# Fitting a nanobody to a helix-turn-helix protein

How can one binder suit a surface where positively charged lysines and arginines lie beside nonpolar side chains and exposed loop backbone? Each offers a different interaction, and burying a charged or polar group without a partner carries a cost. This is the problem posed by a site on the helix-turn-helix type 11 domain-containing protein from Boseongicola aestuarii.

Target sequence: MSNTKPQSKRAQLAKMIKRKSGATVETLQDHLGWQPHTIRAEISRLRRTGLVVTCTAAARGSVYKAQVHAMAGVDA

Starting nanobody: DVQLQESGGGLVQAGGSLRLSCAASGSISRFFILGWWRQAPGKEREFVARIFDGDDTLLADSVKGRFTISIDSAENTLALQMNRLKPEDTAVYYCFAVGDDDYWGQGTQVTVSS

Structure prediction before any mutation:
């Protein structure tokens, strides 16, 4: 495992949207190097695994956030 | 190439217990989602439980309080402890993992007789 390059962009996506603030599409593009349609497809795939991911419109664009604990209810 | 193999299924009386295991080729720590889904005959596949990022668990309401999901790092396995089994728990149970790709096991039959 090189210390200079991420191993899995899917893991990075999941980590970024797991944060309390989630992540904007723009932030995900900048970090992952993916086009918006790839980000949307990967979010859709995560949803099919049973992960609850909310999408909230904000001034800086759509914000994706994973609801990783049912009790948390900190949702979108 | 990742392969997932379930074990521990079988026939059990209502009220009984079973423990399912899912063995992965390679290290299980490479997956950020690990879970179980089930499918009864003629029905769509149903979410049962998953662990996100190694420590964040979610169980379906229908199994909450009866099932426990865990990772056994020493054995490199995902486990599902199923207690107080009911006939409606009868299904094929599938191990599921997400890492660089999505992986599914072949399934193990669980049959709960009344």
């Amino acid at each position: 495992m090189s210390n200079t390059k991420p191993q899995s962009k899917r893991a990075q996506l999941a980590k970024m949207i797991k944060r309390k603030s989630g992540a904007t599409v723009e932030t995900l593009q900048d970090h992952l190097g993916w086009q918006p349609h790839t980000i949307r497809a990967e979010i859709s795939r995560l949803r099919r695994t049973g992960l609850v991911v909310t999408c909230t419109a904000a001034a800086r664009g759509s914000v994706y956030k994973a609801q990783v604990h049912a009790m948390a209810g900190v949702d979108a | 190439d990742v392969q997932l193999q379930e074990s521990g299924g079988g026939l059990v009386q209502a009220g009984g217990s079973l423990r399912l295991s899912c063995a992965a080729s390679g290290s299980i720590s490479r997956f950020f989602i690990l879970g179980w889904w089930r499918q009864a005959p003629g029905k769509e596949r149903e979410f049962v439980a998953r662990i996100f990022d190694g420590d964040d668990t979610l169980l379906a309401d229908s199994v909450k309080g009866r099932f426990t999901i865990s990772i056994d790092s020493a054995e490199n396995t995902l486990a599902l402890q199923m207690n107080r089994l009911k006939p409606e728990d009868t299904a094929v149970y599938y191990c599921f993992a997400v890492g660089d790709d999505d992986y599914w096991g072949q399934g193990t039959q669980v049959t709960v007789s009344s």

All structures and binding outcomes here are computer predictions, not measurements. Residues are numbered sequentially along each chain, without an antibody numbering scheme. Each round makes one or more swaps in the nanobody and compares the result with the baseline, the best design so far. CDR1, CDR2 and CDR3 are the nanobody's binding loops.

## 1. What does D100G+D101L do in CDR3?

Asp100 only grazes the target's Ser8 and Arg10, and Asp101 grazes Arg10. Replacing both is expected to reduce affinity, so the baseline stays. The variant has no reliable pose. Losing two negative charges near an arginine may matter, but the swaps cannot be judged separately.

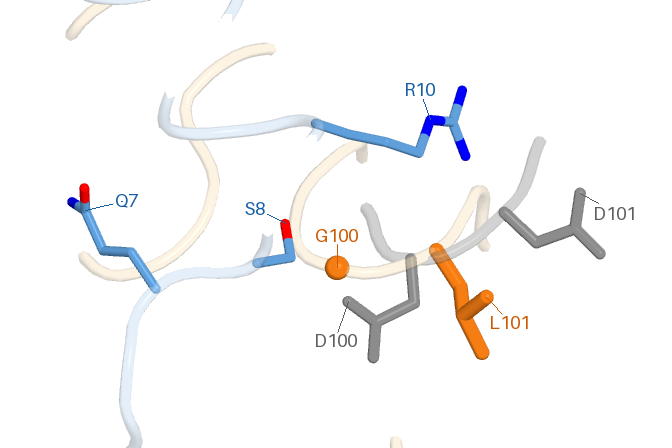
D100G+D101L near target Gln7, Ser8 and Arg10, with old side chains gray, new ones orange and target residues blue. Throughout, dashed lines are the polar contacts of just the one model drawn; the text counts only contacts that most of the models share.

## 2. How does R50Y+D101Q compare?

Arg50 in CDR2 brushes the target's Leu51 and Val68, while Asp101 brushes Arg10. Predicted affinity is essentially unchanged, and neither swap is kept. Tyr50 rests against target Gly50 and Leu51, and Gln101 remains marginal. The swaps may both be neutral or may offset each other.

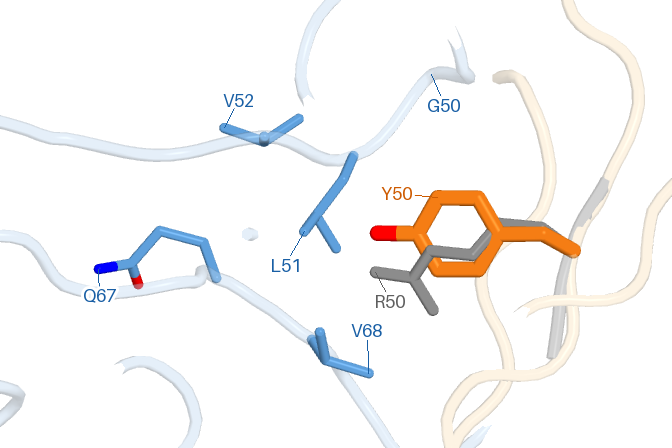
R50Y beside target Gly50, Leu51, Val52, Gln67 and Val68, with the old binder overlaid on the new pose.

## 3. What happens with F32Q in CDR1?

Phe32 lies against the target's Arg10, Ala11, Ala14 and Leu46, all in helices. The glutamine variant is a poorer predicted binder and is set aside. Its placement is uncertain, but a polar amide is probably a weak substitute for a ring on this largely nonpolar patch.

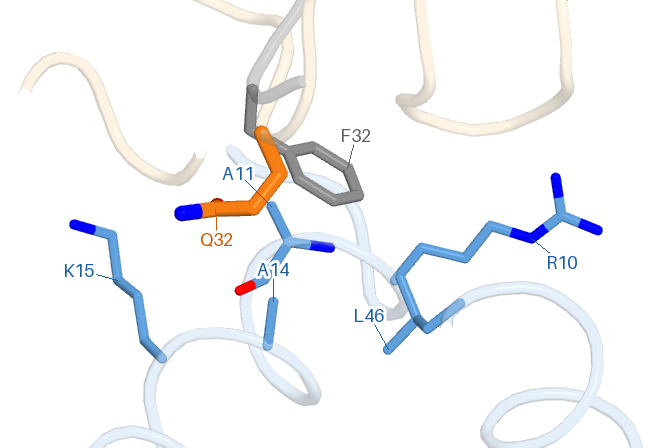
F32Q with target Arg10, Ala11, Ala14, Lys15 and Leu46.

## 4. What follows from F96L+G99Y?

In CDR3, Phe96 packs against the target's Thr49, and Gly99 hardly reaches Ser8 and Arg10. The pair is expected to enhance affinity and becomes the baseline.

Leu96 keeps the Thr49 contact. Tyr99 hydrogen-bonds to the backbone of target Pro6, packs against Ser8 and bonds to it through its own backbone. Elsewhere, binder Ile33 gains Thr49 and Leu51, Arg50 bonds to the backbone of target Gly50, and Leu58 leaves Ala70. The new loop contacts are a plausible benefit, though this round cannot divide the credit.

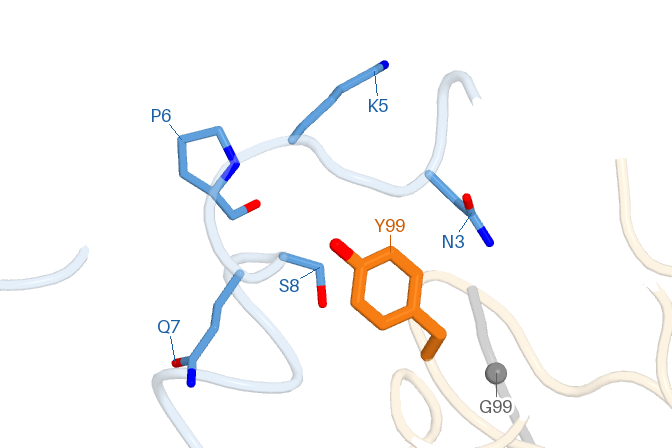
G99Y beside target Asn3, Lys5, Pro6, Gln7 and Ser8.

## 5. What does reversing a charge with R30D do?

Arg30 in CDR1 has no consistent contact with the target. The aspartate variant is a better predicted binder and is carried forward. Asp30 and Tyr99 now both touch target Lys5, although packing is lost between binder Ile33 and Leu51, Phe52 and Ala66, and Asp53 and Lys18. A negative charge probably suits the neighborhood of Lys5, even without a modelled salt bridge.

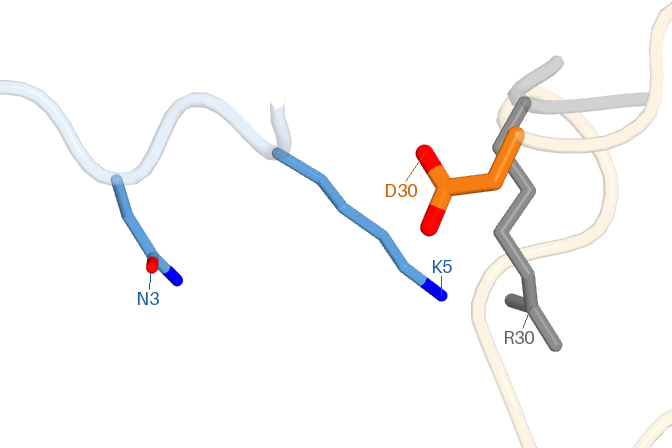
R30D near target Asn3 and Lys5.

## 6. How does D53S+L96W fare?

Asp53 in CDR2 forms a salt bridge with the target's Lys18, and Leu96 in CDR3 sits against Thr49. Together the swaps are expected to reduce affinity sharply, and both are dropped. No dependable pose emerges. The missing charge, crowding by tryptophan, or both could be responsible.

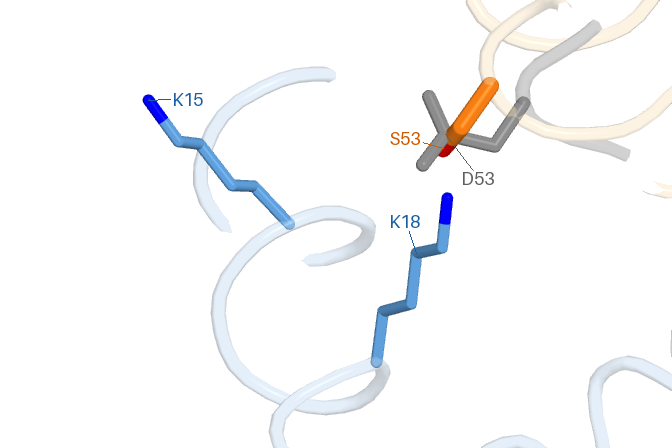
D53S near target Lys15 and Lys18.

## 7. What is the effect of Y99G?

Tyr99 packs against the target's Lys5 and Ser8 and hydrogen-bonds with Pro6 and Ser8. Restoring glycine gives a much poorer predicted binder, so tyrosine stays. Gly99 makes only a backbone hydrogen bond to Arg10, while binder Asp101 loses its own and Asp53 regains packing on Lys18. In this baseline, tyrosine appears to anchor CDR3 to the target's N-terminal loop.

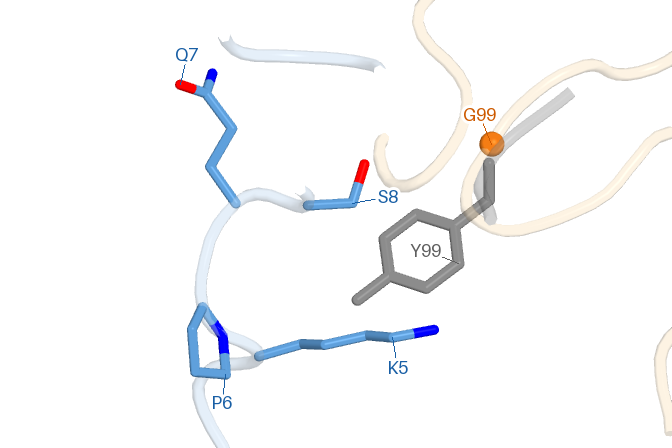
Y99G with target Lys5, Pro6, Gln7 and Ser8.

## 8. What does D101R change?

Asp101 in CDR3 now has a salt bridge to the target's Arg45 and a backbone hydrogen bond to Arg10. The swap is expected to reduce affinity and is not kept. Arg101 merely skims Arg10, though binder Ile33 recovers its Leu51 contact. A positive charge beside two arginines is likely unfavorable, whereas neutral glutamine was tolerated alongside R50Y on the starting design.

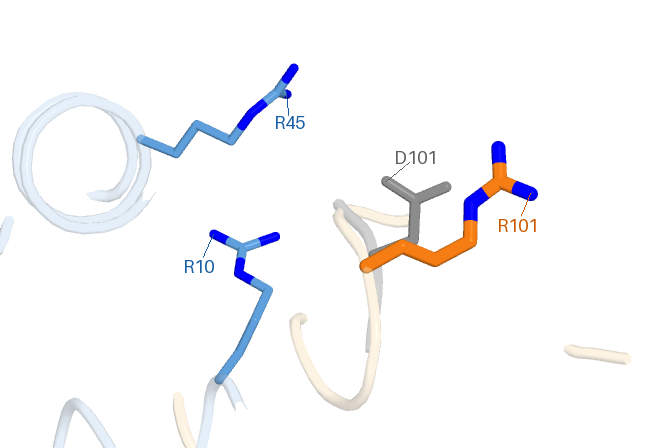
D101R with target Arg10 and Arg45.

## 9. How does F52L behave in CDR2?

Phe52 touches the target's Ala14, Lys18 and Leu51. With leucine, the nanobody is a poorer predicted binder, and the baseline holds. Leu52 keeps Lys18 and Leu51 but misses Ala14, and binder Asp101 loses its backbone bond to Arg10. The smaller side chain seems to cover too little of the patch.

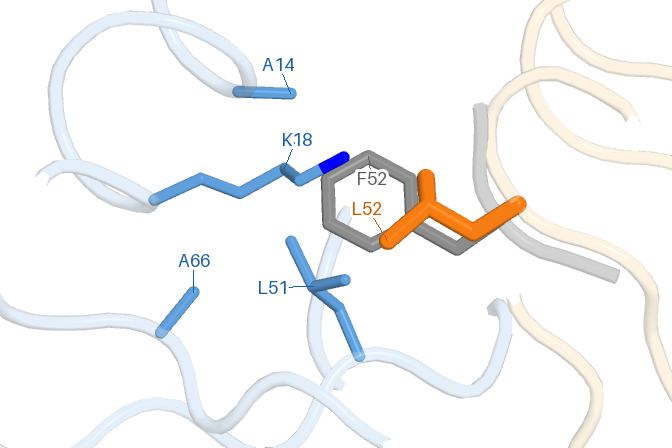
F52L with target Ala14, Lys18, Leu51 and Ala66.

## 10. What about F52M?

Methionine replaces the same ring on the target's Ala14, Lys18 and Leu51. It is expected to reduce affinity greatly and is discarded. Met52 also misses Ala14. Binder Asp56 gains a salt bridge to Lys18, but Val98 leaves Thr49 and Asp101 loses its Arg10 backbone bond. A flexible chain may support the interface less well than a flat ring.

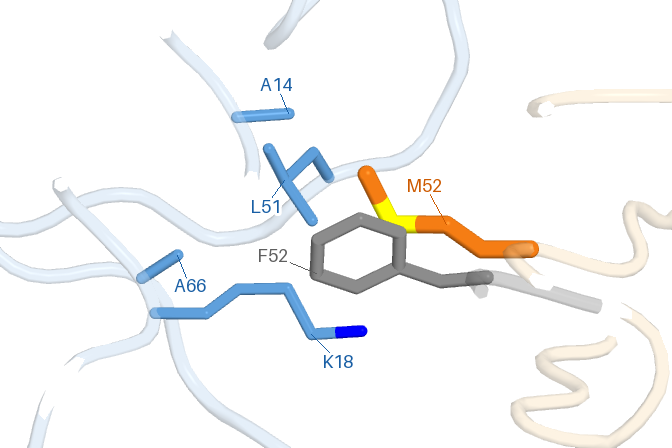
F52M with target Ala14, Lys18, Leu51 and Ala66.

## 11. Does the isomer matter in L96I?

Leu96 in CDR3 rests on the target's Thr49. Isoleucine makes a poorer predicted binder, so leucine remains. Ile96 touches the same residue, and the contacts do not explain the difference. Branching closer to the backbone may fit less comfortably.

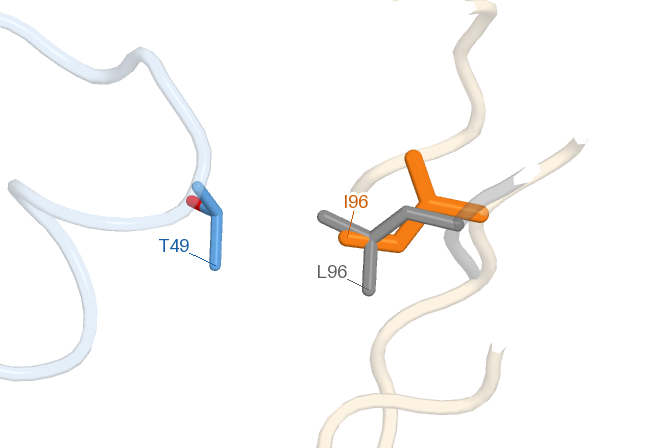
L96I beside target Thr49.

## 12. What does F52W do?

The baseline still has Phe52 against the target's Ala14, Lys18 and Leu51. Tryptophan is expected to enhance affinity and joins the baseline. Trp52 keeps all three partners and adds Ala66, while binder Ile33 regains Leu51. Taken with the leucine and methionine results, this suggests that the patch prefers a broad aromatic surface.

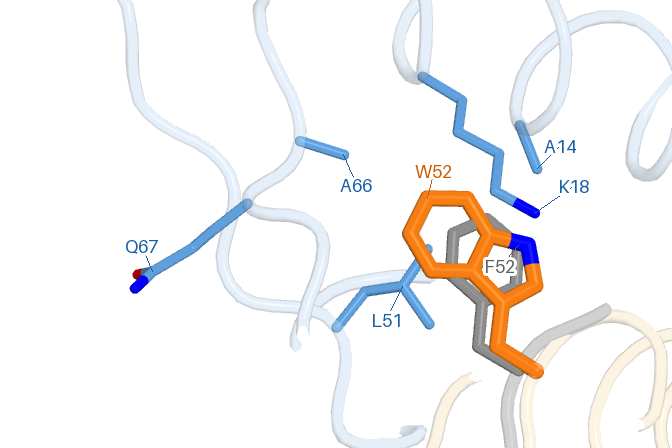
F52W with target Ala14, Lys18, Leu51, Ala66 and Gln67.

## 13. What comes of L58Y+D100E?

Leu58 in CDR2 now leans on the target's His69, and Asp100 in CDR3 grazes Ser8 and Arg10. The variant is a far poorer predicted binder and is dropped.

Tyr58 still meets His69, and Glu100 only brushes Ser8, Arg10 and Arg45. Binder Arg50 loses its packing and hydrogen bond with target Gly50, and Tyr99 loses its backbone bond to Ser8. Either larger side chain could be disturbing the fit.

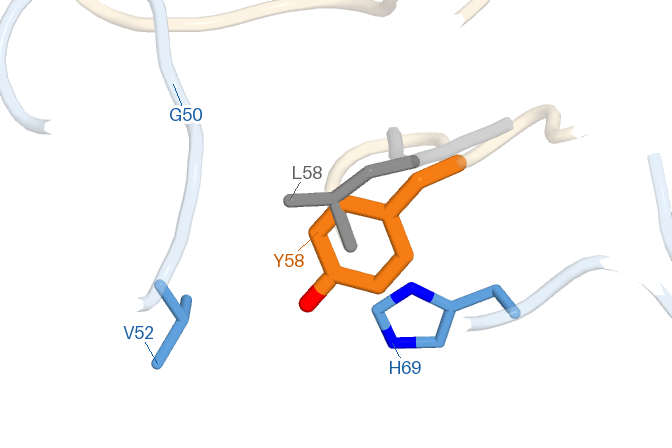
L58Y near target Gly50, Val52 and His69.

## 14. How does CDR2 respond to D56N+L58Y?

Asp56 packs against the target's Val68, His69 and Ala70 and hydrogen-bonds to the His69 backbone, while Leu58 also touches His69. A large drop in affinity is predicted, and the baseline stands. Asn56 retains only Val68, Tyr58 moves to Ala70 and Met71, and binder Arg50 stops packing on Gly50. Losing hold of His69 may be costly, but neither swap is tested alone.

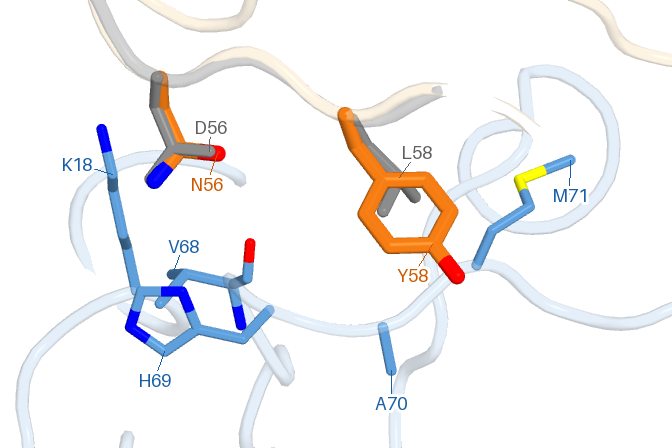
D56N+L58Y with target Lys18, Val68, His69, Ala70 and Met71, with the old binder overlaid on the new pose.

## 15. What is the result of V98Q?

Val98 in CDR3 sits against the target's Thr49. Glutamine is expected to reduce affinity severely and is not adopted. The variant cannot be placed with confidence. A longer, polar side chain may be hard to accommodate where compact valine meets the helix.

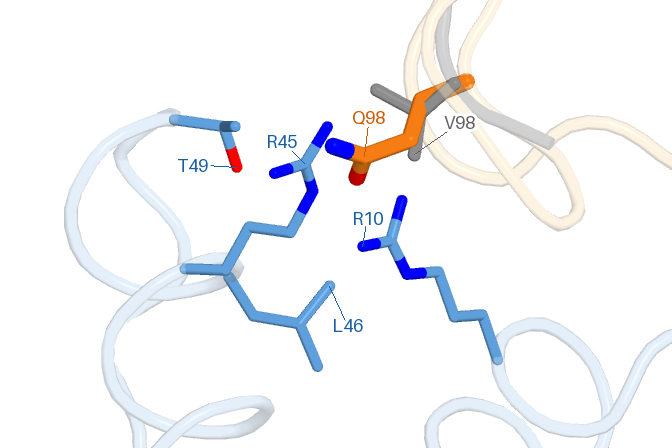
V98Q with target Arg10, Arg45, Leu46 and Thr49.

## 16. How does D56N+D100E compare?

Asp56 holds the target loop from Val68 to Ala70, while Asp100 lies at the fringe of Ser8 and Arg10. This combination is a much poorer predicted binder, leaving the baseline unchanged. Without a trustworthy pose, the loss cannot be traced to particular contacts.

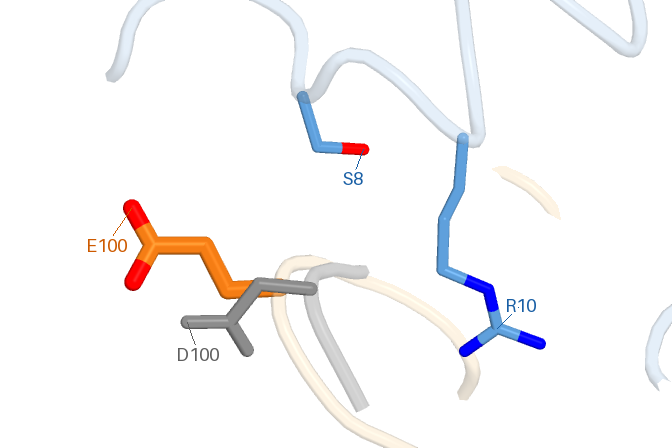
D100E near target Ser8 and Arg10, with the variant overlaid on the earlier design's pose.

## 17. What does D100E do alone?

This swap lengthens Asp100, with its faint contacts to the target's Ser8 and Arg10, while preserving the charge. It is expected to reduce affinity and is not kept.

Glu100 packs against Ser8, hydrogen-bonds to it and makes a backbone bond to Arg45, but the pose shifts. In the binder's framework, Trp37 trades Arg48 and Thr49 for Gly73 and Val74, and Phe47 gains Met71. Ile33 also leaves Thr49. The local gains apparently do not repay that displacement. The loss is smaller than in rounds 13 and 16, suggesting that L58Y and D56N each add to it there.

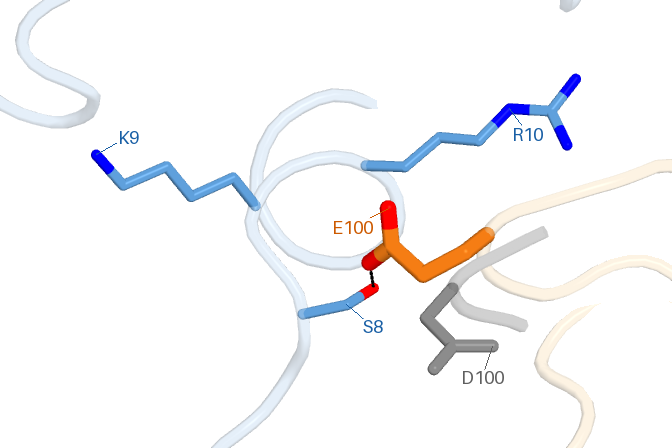
D100E with target Ser8, Lys9 and Arg10.

## 18. What does Y99G do with Trp52 present?

Tyr99 still contacts the target's Lys5, Pro6 and Ser8. This time glycine leaves predicted affinity about the same, and the baseline keeps tyrosine.

Gly99 again makes a backbone bond to Arg10, and the pose shifts. Binder Trp37 gains Val74, Phe47 gains Met71 and Arg50 bonds to the Val68 backbone, while Asp30 leaves Lys5 and Ile33 leaves Thr49 and Leu51. The alternative pose may compensate for the missing ring, so tyrosine's value seems to depend on the surrounding design.

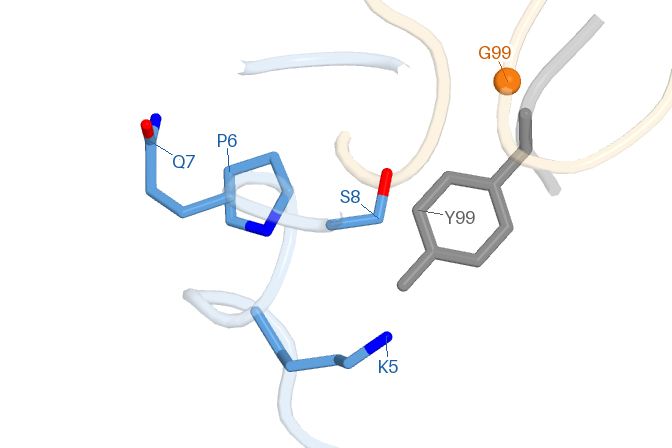
Y99G in the Trp52 design, with target Lys5, Pro6, Gln7 and Ser8.

## 19. What happens with D30S?

Asp30 in CDR1 touches the target's Lys5. The serine variant is a poorer predicted binder, so aspartate stays. Ser30 finds no lasting partner, and binder Arg50 and Asp56 lose packing on Gly50 and Val68, respectively. Since aspartate outperforms both arginine and serine, the negative charge itself probably helps.

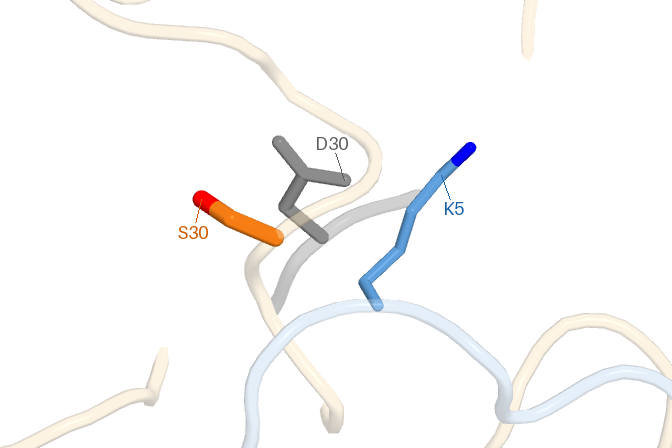
D30S near target Lys5.

## What this target asks of a binder

The best design comes from round 12 and carries R30D+F52W+F96L+G99Y. It is a far better predicted binder than the start, although confidence in its modelled interface is only moderate.

Final nanobody: DVQLQESGGGLVQAGGSLRLSCAASGSISDFFILGWWRQAPGKEREFVARIWDGDDTLLADSVKGRFTISIDSAENTLALQMNRLKPEDTAVYYCLAVYDDDYWGQGTQVTVSS

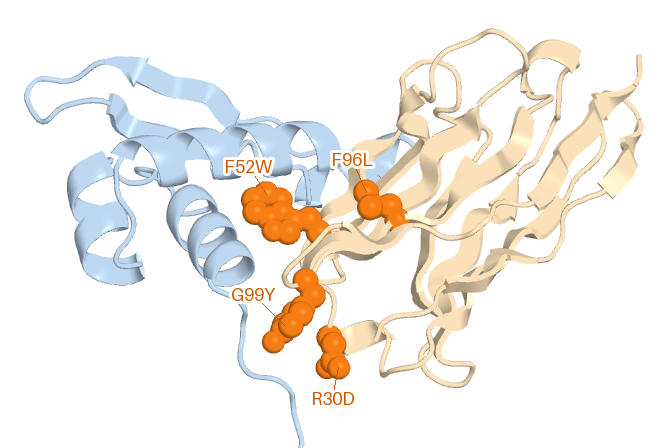
The final complex, with the target pale blue, the binder pale orange and side chains that differ from the start shown as orange spheres.

The predictions favor aromatic rings on the target's nonpolar patches: Phe32 on Ala11, Ala14, Leu46 and neighboring Arg10, and Trp52 across Ala14, Lys18, Leu51 and Ala66. Around target Thr49, they favor Leu96 and compact Val98, accompanied by Ile33 and Trp37. Tyr99 adds packing and hydrogen bonds at the N-terminal loop, though its benefit depends on context.

Acidic side chains suit the target's positive charges, with Asp30 near Lys5 and Asp101 paired with Arg45. Asp53 pairs with Lys18 and Asp102 with Arg10, while Asp56 and Arg50 bond to the target backbone at His69 and Gly50. These last four residues are never swapped alone, so their individual value is less certain.

The predictions disfavor arginine at binder positions 30 and 101, glutamine at 32 and 98, and leucine or methionine at 52. Even L96I and D100E are expected to reduce affinity, so side-chain shape and length deserve as much attention as charge and polarity.